Mutations at the interface of a nanobody with an LtfC/p132/Gp6 beta-sandwich domain

The nanobody covers a patch of beta strands on its target, an LtfC/p132/Gp6 beta-sandwich domain-containing protein, where hydrophobic side chains lie beside a cluster of glutamates. All structures and binding outcomes here are computer predictions, not measurements.

Target sequence: MASVQNLFDPTVQRALPLSKGGDLRFSVIDDRTDPPTPWPAGTVGIAEIENGEELLVFNGELIEGRLDFVLNNERTDAVPATTTKNKVRWTLRIAFASDPTTEIPVYEGPIYRGPYG

Starting nanobody: EVQLVESGGGLVQPGGSLRLSCAASGRTSSIIAMAWFRQAPGQEREFVAGIVPFSGRTLYADSVRGRFTNSRDNSKNTLYLQMNSLRAEDTAVYYCAANDPNQSGSLRSASMYDYWGQGTLVTVSS

Modelled complex:
């Protein structure tokens, strides 16, 4: 389960691990406290994968205070791993209903694929 | 629950410019992607330009890159398409589209979008 940094922390650099034929499922929680604080109602989370020619967008579903993401393989199987020749990247941003015009970057980084694709 | 109204279509000469508008109303806070599509007579509907309002990221079809600019008025939930250097092959009905938050995928895909406007006709003719 992935965590989100405080609003005042730098964006977390993180590879997005895709596997051919498999969905990627993860949750983003506010774990700055123990126990984690639920995301406020109306919180929006969006993951994007882009390379300048294609832009894939995945909306998080807010369930019981966590943002749940499903990046289905039908959409992601064609996404190559990031290399010096393939500049594909991903980001994850959130916004609160109380200030919806302020997007907060949480994760960004390359696409990683293991040896079996 | 989202309504989209296009405007700004008309007749223009080759090389001319036109600006289309798409006003969104209703539950607009649920929109995560907006796009323009076009359909010429006898052709499949094709992607023209898309934007993610949340991040401001944009994507263009190769046939319009460098000539068309997608932009958004943050205060009015209005999407614009500035079309420059128009050609006869740009003649089409232009549709604005938006998705619900439960749809995910490529901005290029018509299946991404749940809400569609009525369309506005652009004719490029001498």
């Amino acid at each position: 389960m992935a965590s989100v940094q405080n609003l005042f922390d730098p964006t977390v650099q993180r590879a997005l691990p895709l596997s051919k034929g498999g969905d990627l499922r993860f949750s983003v929680i506010d774990d700055r406290t123990d126990p984690p604080t639920p995301w406020p109602a109306g919180t929006v989370g969006i993951a994007e994968i882009e390379n300048g020619e294609e832009l894939l967008v995945f909306n998080g579903e807010l369930i019981e205070g966590r943002l749940d993401f499903v990046l289905n393989n039908e959409r992601t199987d064609a996404v190559p791993a990031t290399t010096t020749k393939n500049k594909v990247r991903w980001t994850l941003r959130i916004a609160f209903a109380s200030d919806p015009t302020t997007e907060i970057p949480v994760y960004e980084g390359p696409i990683y694929r293991g040896p079996y694709g | 629950e989202v309504q989209l109204v296009e405007s700004g279509g008309g007749l223009v000469q080759p090389g001319g410019s036109l600006r289309l508008s798409c006003a969104a109303s209703g539950r607009t806070s649920s929109i995560i992607a907006m796009a323009w599509f076009r359909q010429a007579p006898g052709q499949e509907r094709e992607f023209v330009a898309g934007i993610v309002p949340f991040s401001g990221r944009t994507l263009y079809a190769d046939s319009v890159r460098g000539r068309f600019t997608n932009s958004r008025d943050n205060s009015k939930n209005t999407l614009y398409l500035q079309m420059n250097s128009l050609r006869a092959e740009d003649t089409a009905v232009y549709y604005c589209a938006a998705n619900d938050p439960n749809q995910s995928g490529s901005l290029r895909s018509a299946s991404m979008y749940d809400y569609w406007g009525q369309g506005t006709l652009v004719t490029v003719s001498s």

Residues are numbered sequentially along each chain, not by an antibody scheme. Each design is made from, and compared with, the reference: the best design so far, initially the starting nanobody. Mutated residues always belong to the binder.

(1) The first design has glutamate in place of Gln103, a CDR3 residue with no steady target contact. Predicted binding stays put. The glutamate also finds no partner, which probably explains why the added charge matters little.

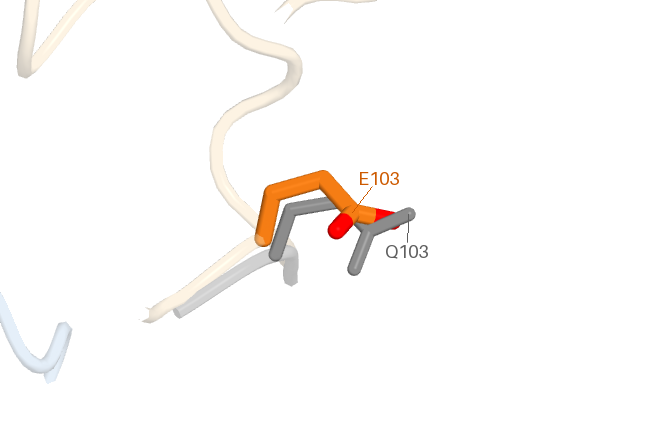
Glutamate in place of Gln103, with no target residue near enough to draw; close-ups show old side chains in gray, new ones in orange and target residues in blue. Each close-up shows one of several predicted models, with close polar atoms joined by dashes; the description keeps to bonds found in a majority of the models.

(2) Phenylalanine is put in place of Met112, which lies in CDR3 and grazes target Val57. Relative to the reference, this design is predicted to bind worse. It yields no reliable pose, so contacts cannot explain the loss.

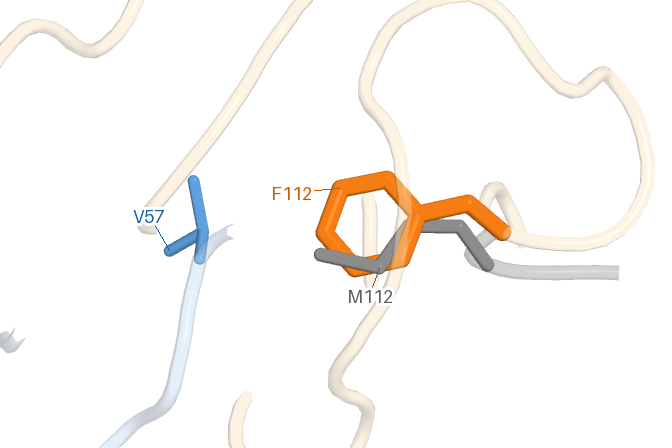
Phenylalanine in place of Met112, with target Val57.

(3) This design has valine in place of Ala33, a CDR1 residue without a steady target contact. We would expect binding to be weaker than the reference's. The complex cannot be modelled with confidence; the branched side chain may be too bulky here.

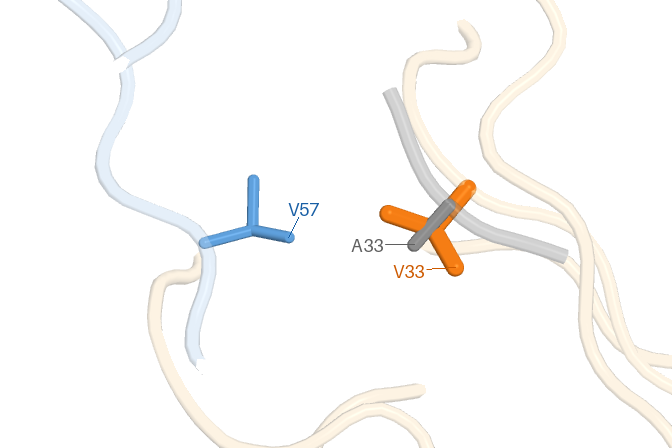
Valine in place of Ala33, with target Val57.

(4) Tryptophan in place of Pro53, in CDR2, is combined with glutamate in place of Gln103. Neither original residue steadily touches the target. By the model's reckoning, this is a far weaker binder, and no dependable pose emerges. Since the glutamate alone was neutral, suspicion falls on the tryptophan, which may distort a loop shaped by the proline.

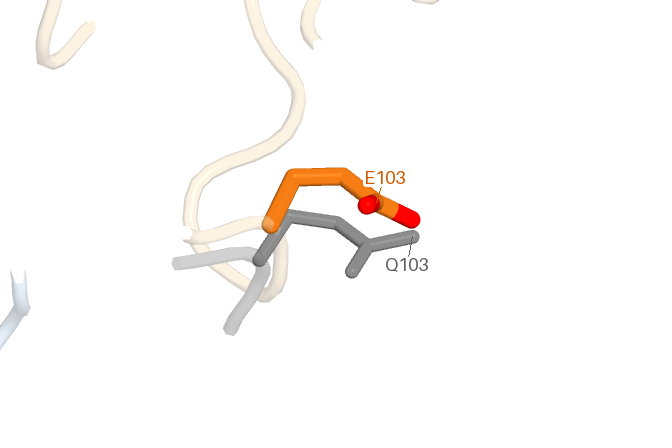
Glutamate in place of Gln103, one of the two mutations, with no target residue near enough to draw.

(5) Glycine is put in place of Pro101, whose backbone in CDR3 hydrogen-bonds to target Asn59. Predicted binding goes up, and this design becomes the reference. Gly101 only brushes Asn59, and binder Ser104 loses its hydrogen bond to that residue's backbone, but binder Val52 now packs against target Glu48 and Val57. Removing the proline's constraint may let the loops settle more comfortably.

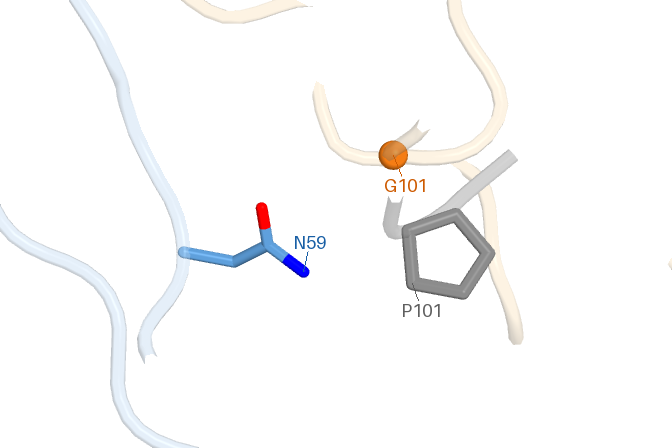
Glycine in place of Pro101, with target Asn59.

(6) This design has leucine in place of Phe54 and glutamine in place of Ser104. Phe54, in CDR2, rests on target Ile46, Arg93, Ile94, Ala95 and Glu103. Ser104, in CDR3, rests on target Phe58 and hydrogen-bonds through its backbone to Arg75. The pair is predicted to bind better than the reference, and both mutations are carried forward. Leucine covers the same patch, so an aromatic ring seems unnecessary. The longer glutamine keeps the serine's contacts and adds a hydrogen bond to the backbone of target Asn59. Neither mutation can be credited separately.

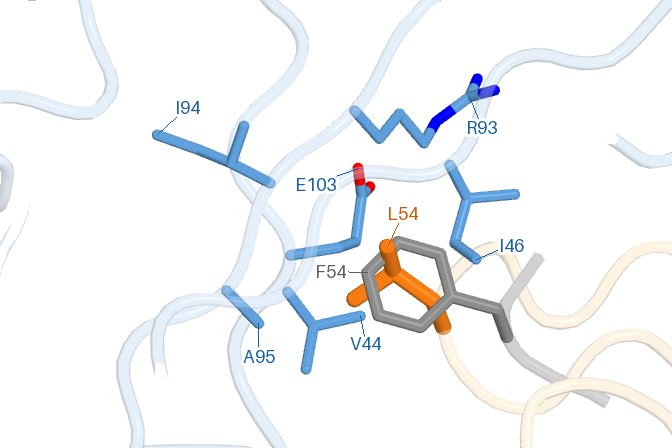
Leucine in place of Phe54, with target Val44, Ile46, Arg93, Ile94, Ala95 and Glu103.

(7) Histidine in place of Leu59 is paired with leucine in place of Gly101. Leu59, in CDR2, lies against target Glu53 and Glu54, while Gly101 skims Asn59. We would expect binding to be far weaker than the reference's. Without a trustworthy pose, this design alone cannot show which mutation is responsible.

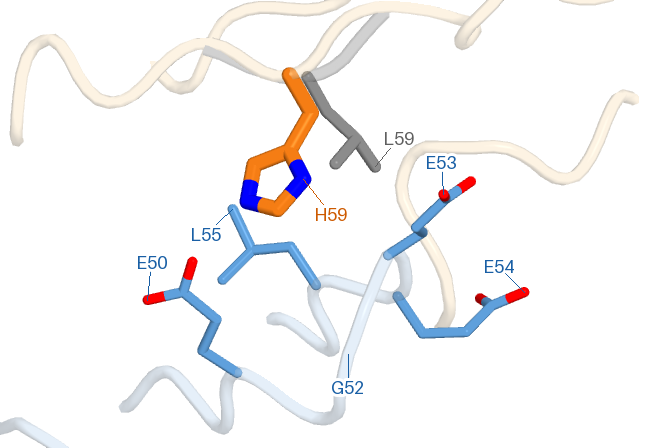
Histidine in place of Leu59, with target Glu50, Gly52, Glu53, Glu54 and Leu55.

(8) Tyrosine is put in place of Arg57. This CDR2 arginine forms a salt bridge with target Glu48 and lies against Leu55, close to the like-charged Arg93. By the model's reckoning, the variant is a weaker binder. Tyrosine keeps the Leu55 contact and both packs against and hydrogen-bonds to target Glu50, but it cannot form a salt bridge. Among these glutamates, a positive charge appears to be worth more.

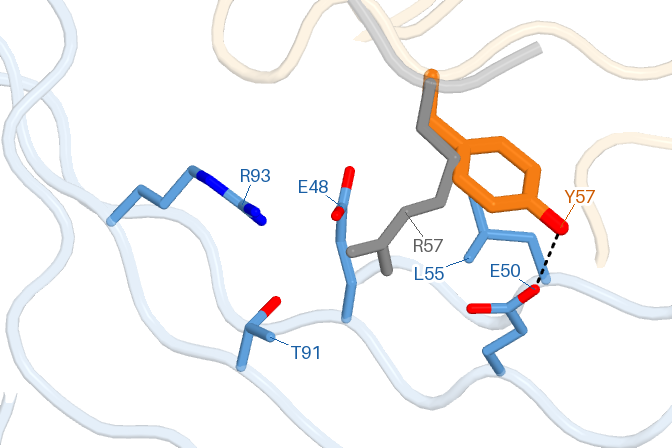
Tyrosine in place of Arg57, with target Glu48, Glu50, Leu55, Thr91 and Arg93.

(9) This design has lysine in place of Leu59, which contacts target Glu53 and Glu54, and leucine in place of Gly101, which lightly touches Asn59. Predicted binding holds level, and the reference stays. Lys59 lies along target Glu50, Glu53 and Leu55, with a salt bridge to Glu50 and a hydrogen bond to the Gly52 backbone. The Leu101 backbone bonds to target Asn59, while binder Gln104 loses its bond there. Only position 59 differs from design 7, which implicates the histidine in that loss; a flexible, charged lysine probably suits the acidic surface better. The two present mutations could each be neutral or could offset each other.

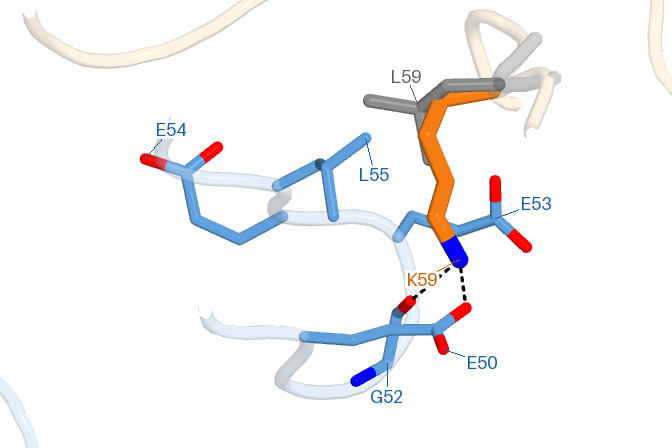
Lysine in place of Leu59, with target Glu50, Gly52, Glu53, Glu54 and Leu55.

(10) Threonine is put in place of Gly105, a CDR3 residue that pairs backbone to backbone with target Val57. Relative to the reference, this design is predicted to bind far worse, and it has no credible pose. Such close pairing may leave no room for a branched side chain, or may require a backbone conformation that favors glycine.

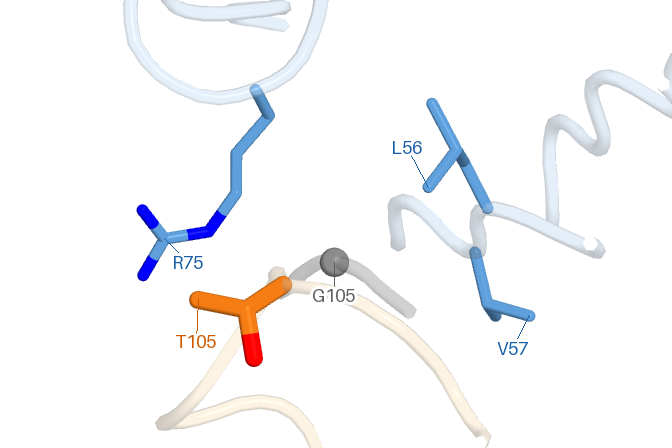
Threonine in place of Gly105, laid onto the earlier design's pose, with target Leu56, Val57 and Arg75.

(11) This design has arginine in place of Leu54, which covers target Ile46, Arg93, Ile94, Ala95 and Glu103. We would expect binding to be weaker than the reference's. Arginine still touches Ile46 and Glu103 and hydrogen-bonds to the backbone of target Pro100, but it leaves Arg93, Ile94 and Ala95. A positive charge seems poorly suited to a largely hydrophobic patch that already includes an arginine.

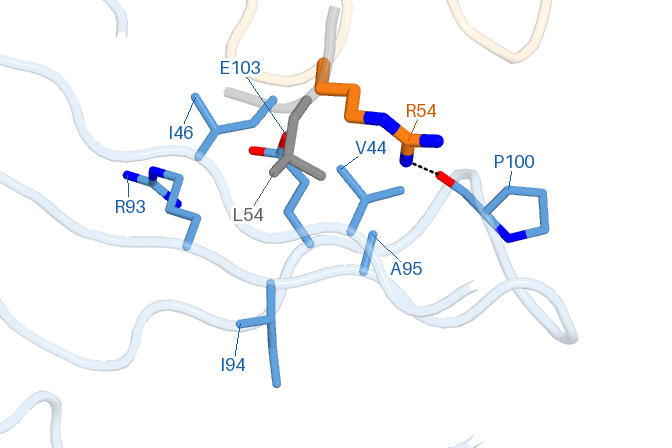
Arginine in place of Leu54, with target Ile46, Arg93, Ile94, Ala95, Pro100 and Glu103.

(12) Phenylalanine in place of Met112 returns, now in a reference where the methionine packs against target Val57. By the model's reckoning, this is a stronger binder, and it becomes the reference. The ring also rests on Val57. Binder Gln104 gains a hydrogen bond to the backbone of target Asn72, while binder Leu59 leaves Glu53 and Glu54. The contrast with design 2 suggests that the intervening mutations position CDR3 to accommodate the ring, although the contacts do not establish how.

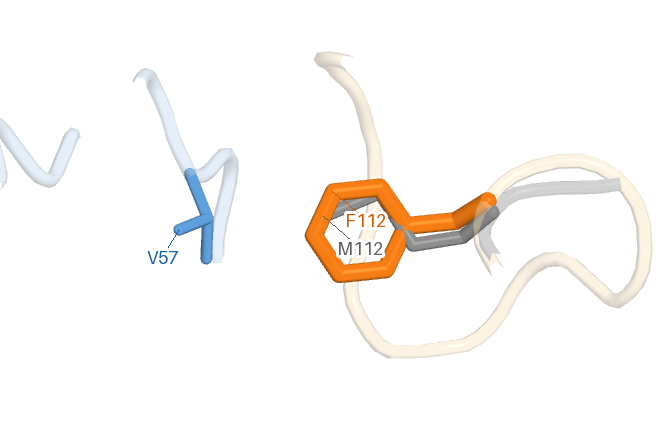
Phenylalanine in place of Met112, with target Val57.

(13) Valine in place of Ala33 is also revisited, the alanine still having no steady target contact. Predicted binding goes down sharply. Val33 reaches target Val57, as does binder Leu107, yet these added contacts bring no net benefit and do not explain the loss. Together with design 3, this suggests that valine crowds the interface or the binder's own loops.

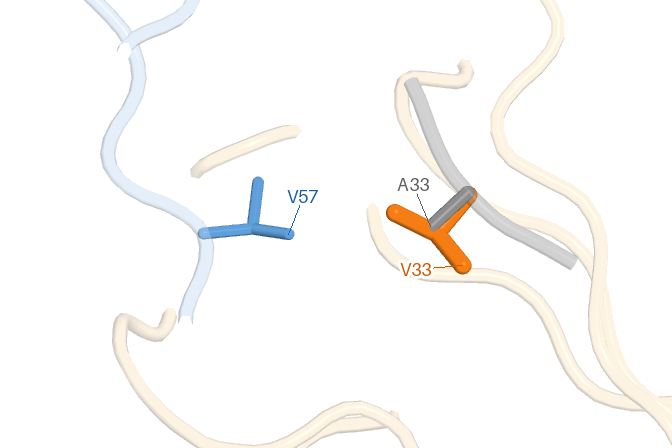
Valine in place of Ala33, with target Val57.

(14) Isoleucine is put in place of Leu107, a CDR3 residue that lies against target Leu55 and pairs with its backbone. This design is predicted to bind about as well as the reference, which is retained. Isoleucine preserves both interactions and also reaches target Val57. Binder Arg57 loses its salt bridge to target Glu48 but also moves away from the like-charged Arg93, so these changes may cancel.

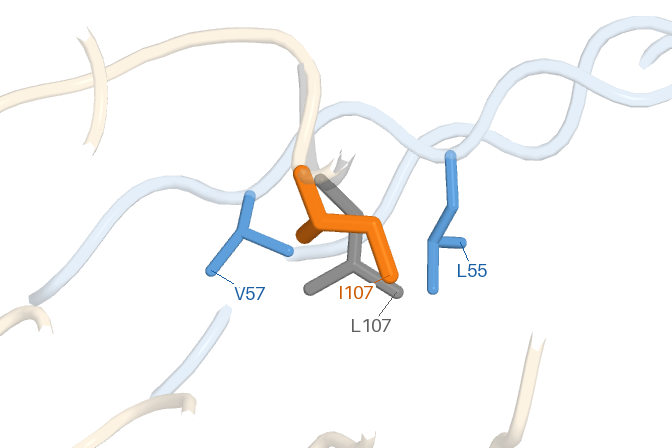
Isoleucine in place of Leu107, with target Leu55 and Val57.

(15) Glutamate in place of Gln103 is combined with isoleucine in place of Leu107. Gln103 now grazes target Val57, and Leu107 holds its packing and backbone bond with Leu55. We would expect binding to be on par with the reference's, and neither mutation is kept. Binder Glu103 forms a salt bridge with target Arg75, while Ile107 behaves as in design 14. The bridge may be too exposed to water to contribute much.

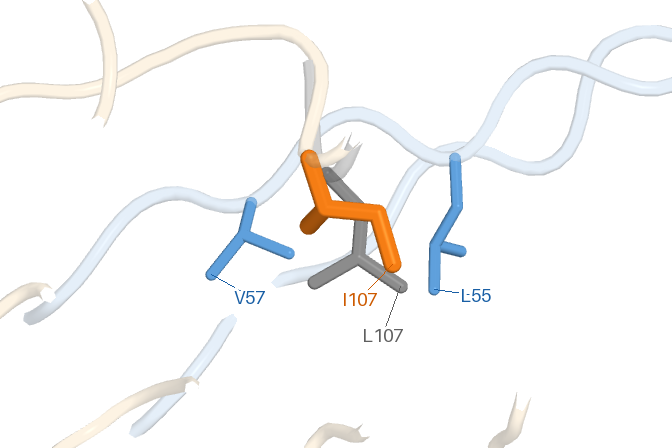
Isoleucine in place of Leu107, with target Leu55 and Val57.

The best design overall is design 12, which carries Leu54, Gly101, Gln104 and Phe112. It is predicted to bind far better than the starting nanobody, with moderate confidence in the modelled interface.

Final nanobody: EVQLVESGGGLVQPGGSLRLSCAASGRTSSIIAMAWFRQAPGQEREFVAGIVPLSGRTLYADSVRGRFTNSRDNSKNTLYLQMNSLRAEDTAVYYCAANDGNQQGSLRSASFYDYWGQGTLVTVSS

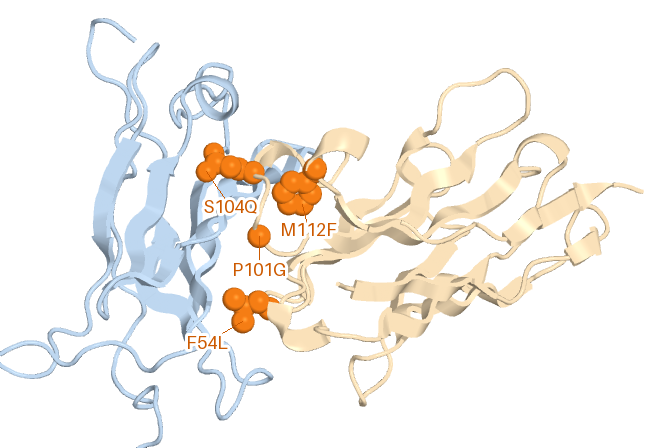
The final complex, with the target in pale blue, the binder in pale orange and side chains that differ from the start as orange spheres.

Against this target, the predictions favor a CDR3 that pairs with the exposed strand backbone, through glycine at binder position 105 and leucine or isoleucine at 107. Glycine is preferred to proline at 101, and glutamine at 104 can lie on target Phe58 while bonding to nearby backbone. Phenylalanine at 112 suits target Val57, but only with the other retained mutations in place in these designs.

In CDR2, the predictions favor a hydrophobic residue at 54 for the patch around target Ile46 and Ala95, and arginine at 57 facing Glu48 and Glu50. Binder Arg65 and Arg108 pair with target Glu53, although neither was varied. The mutations to avoid are valine at 33, threonine at 105, arginine at 54, tyrosine at 57 and probably tryptophan at 53 and histidine at 59. An extra salt bridge or packing contact does not by itself ensure stronger predicted binding.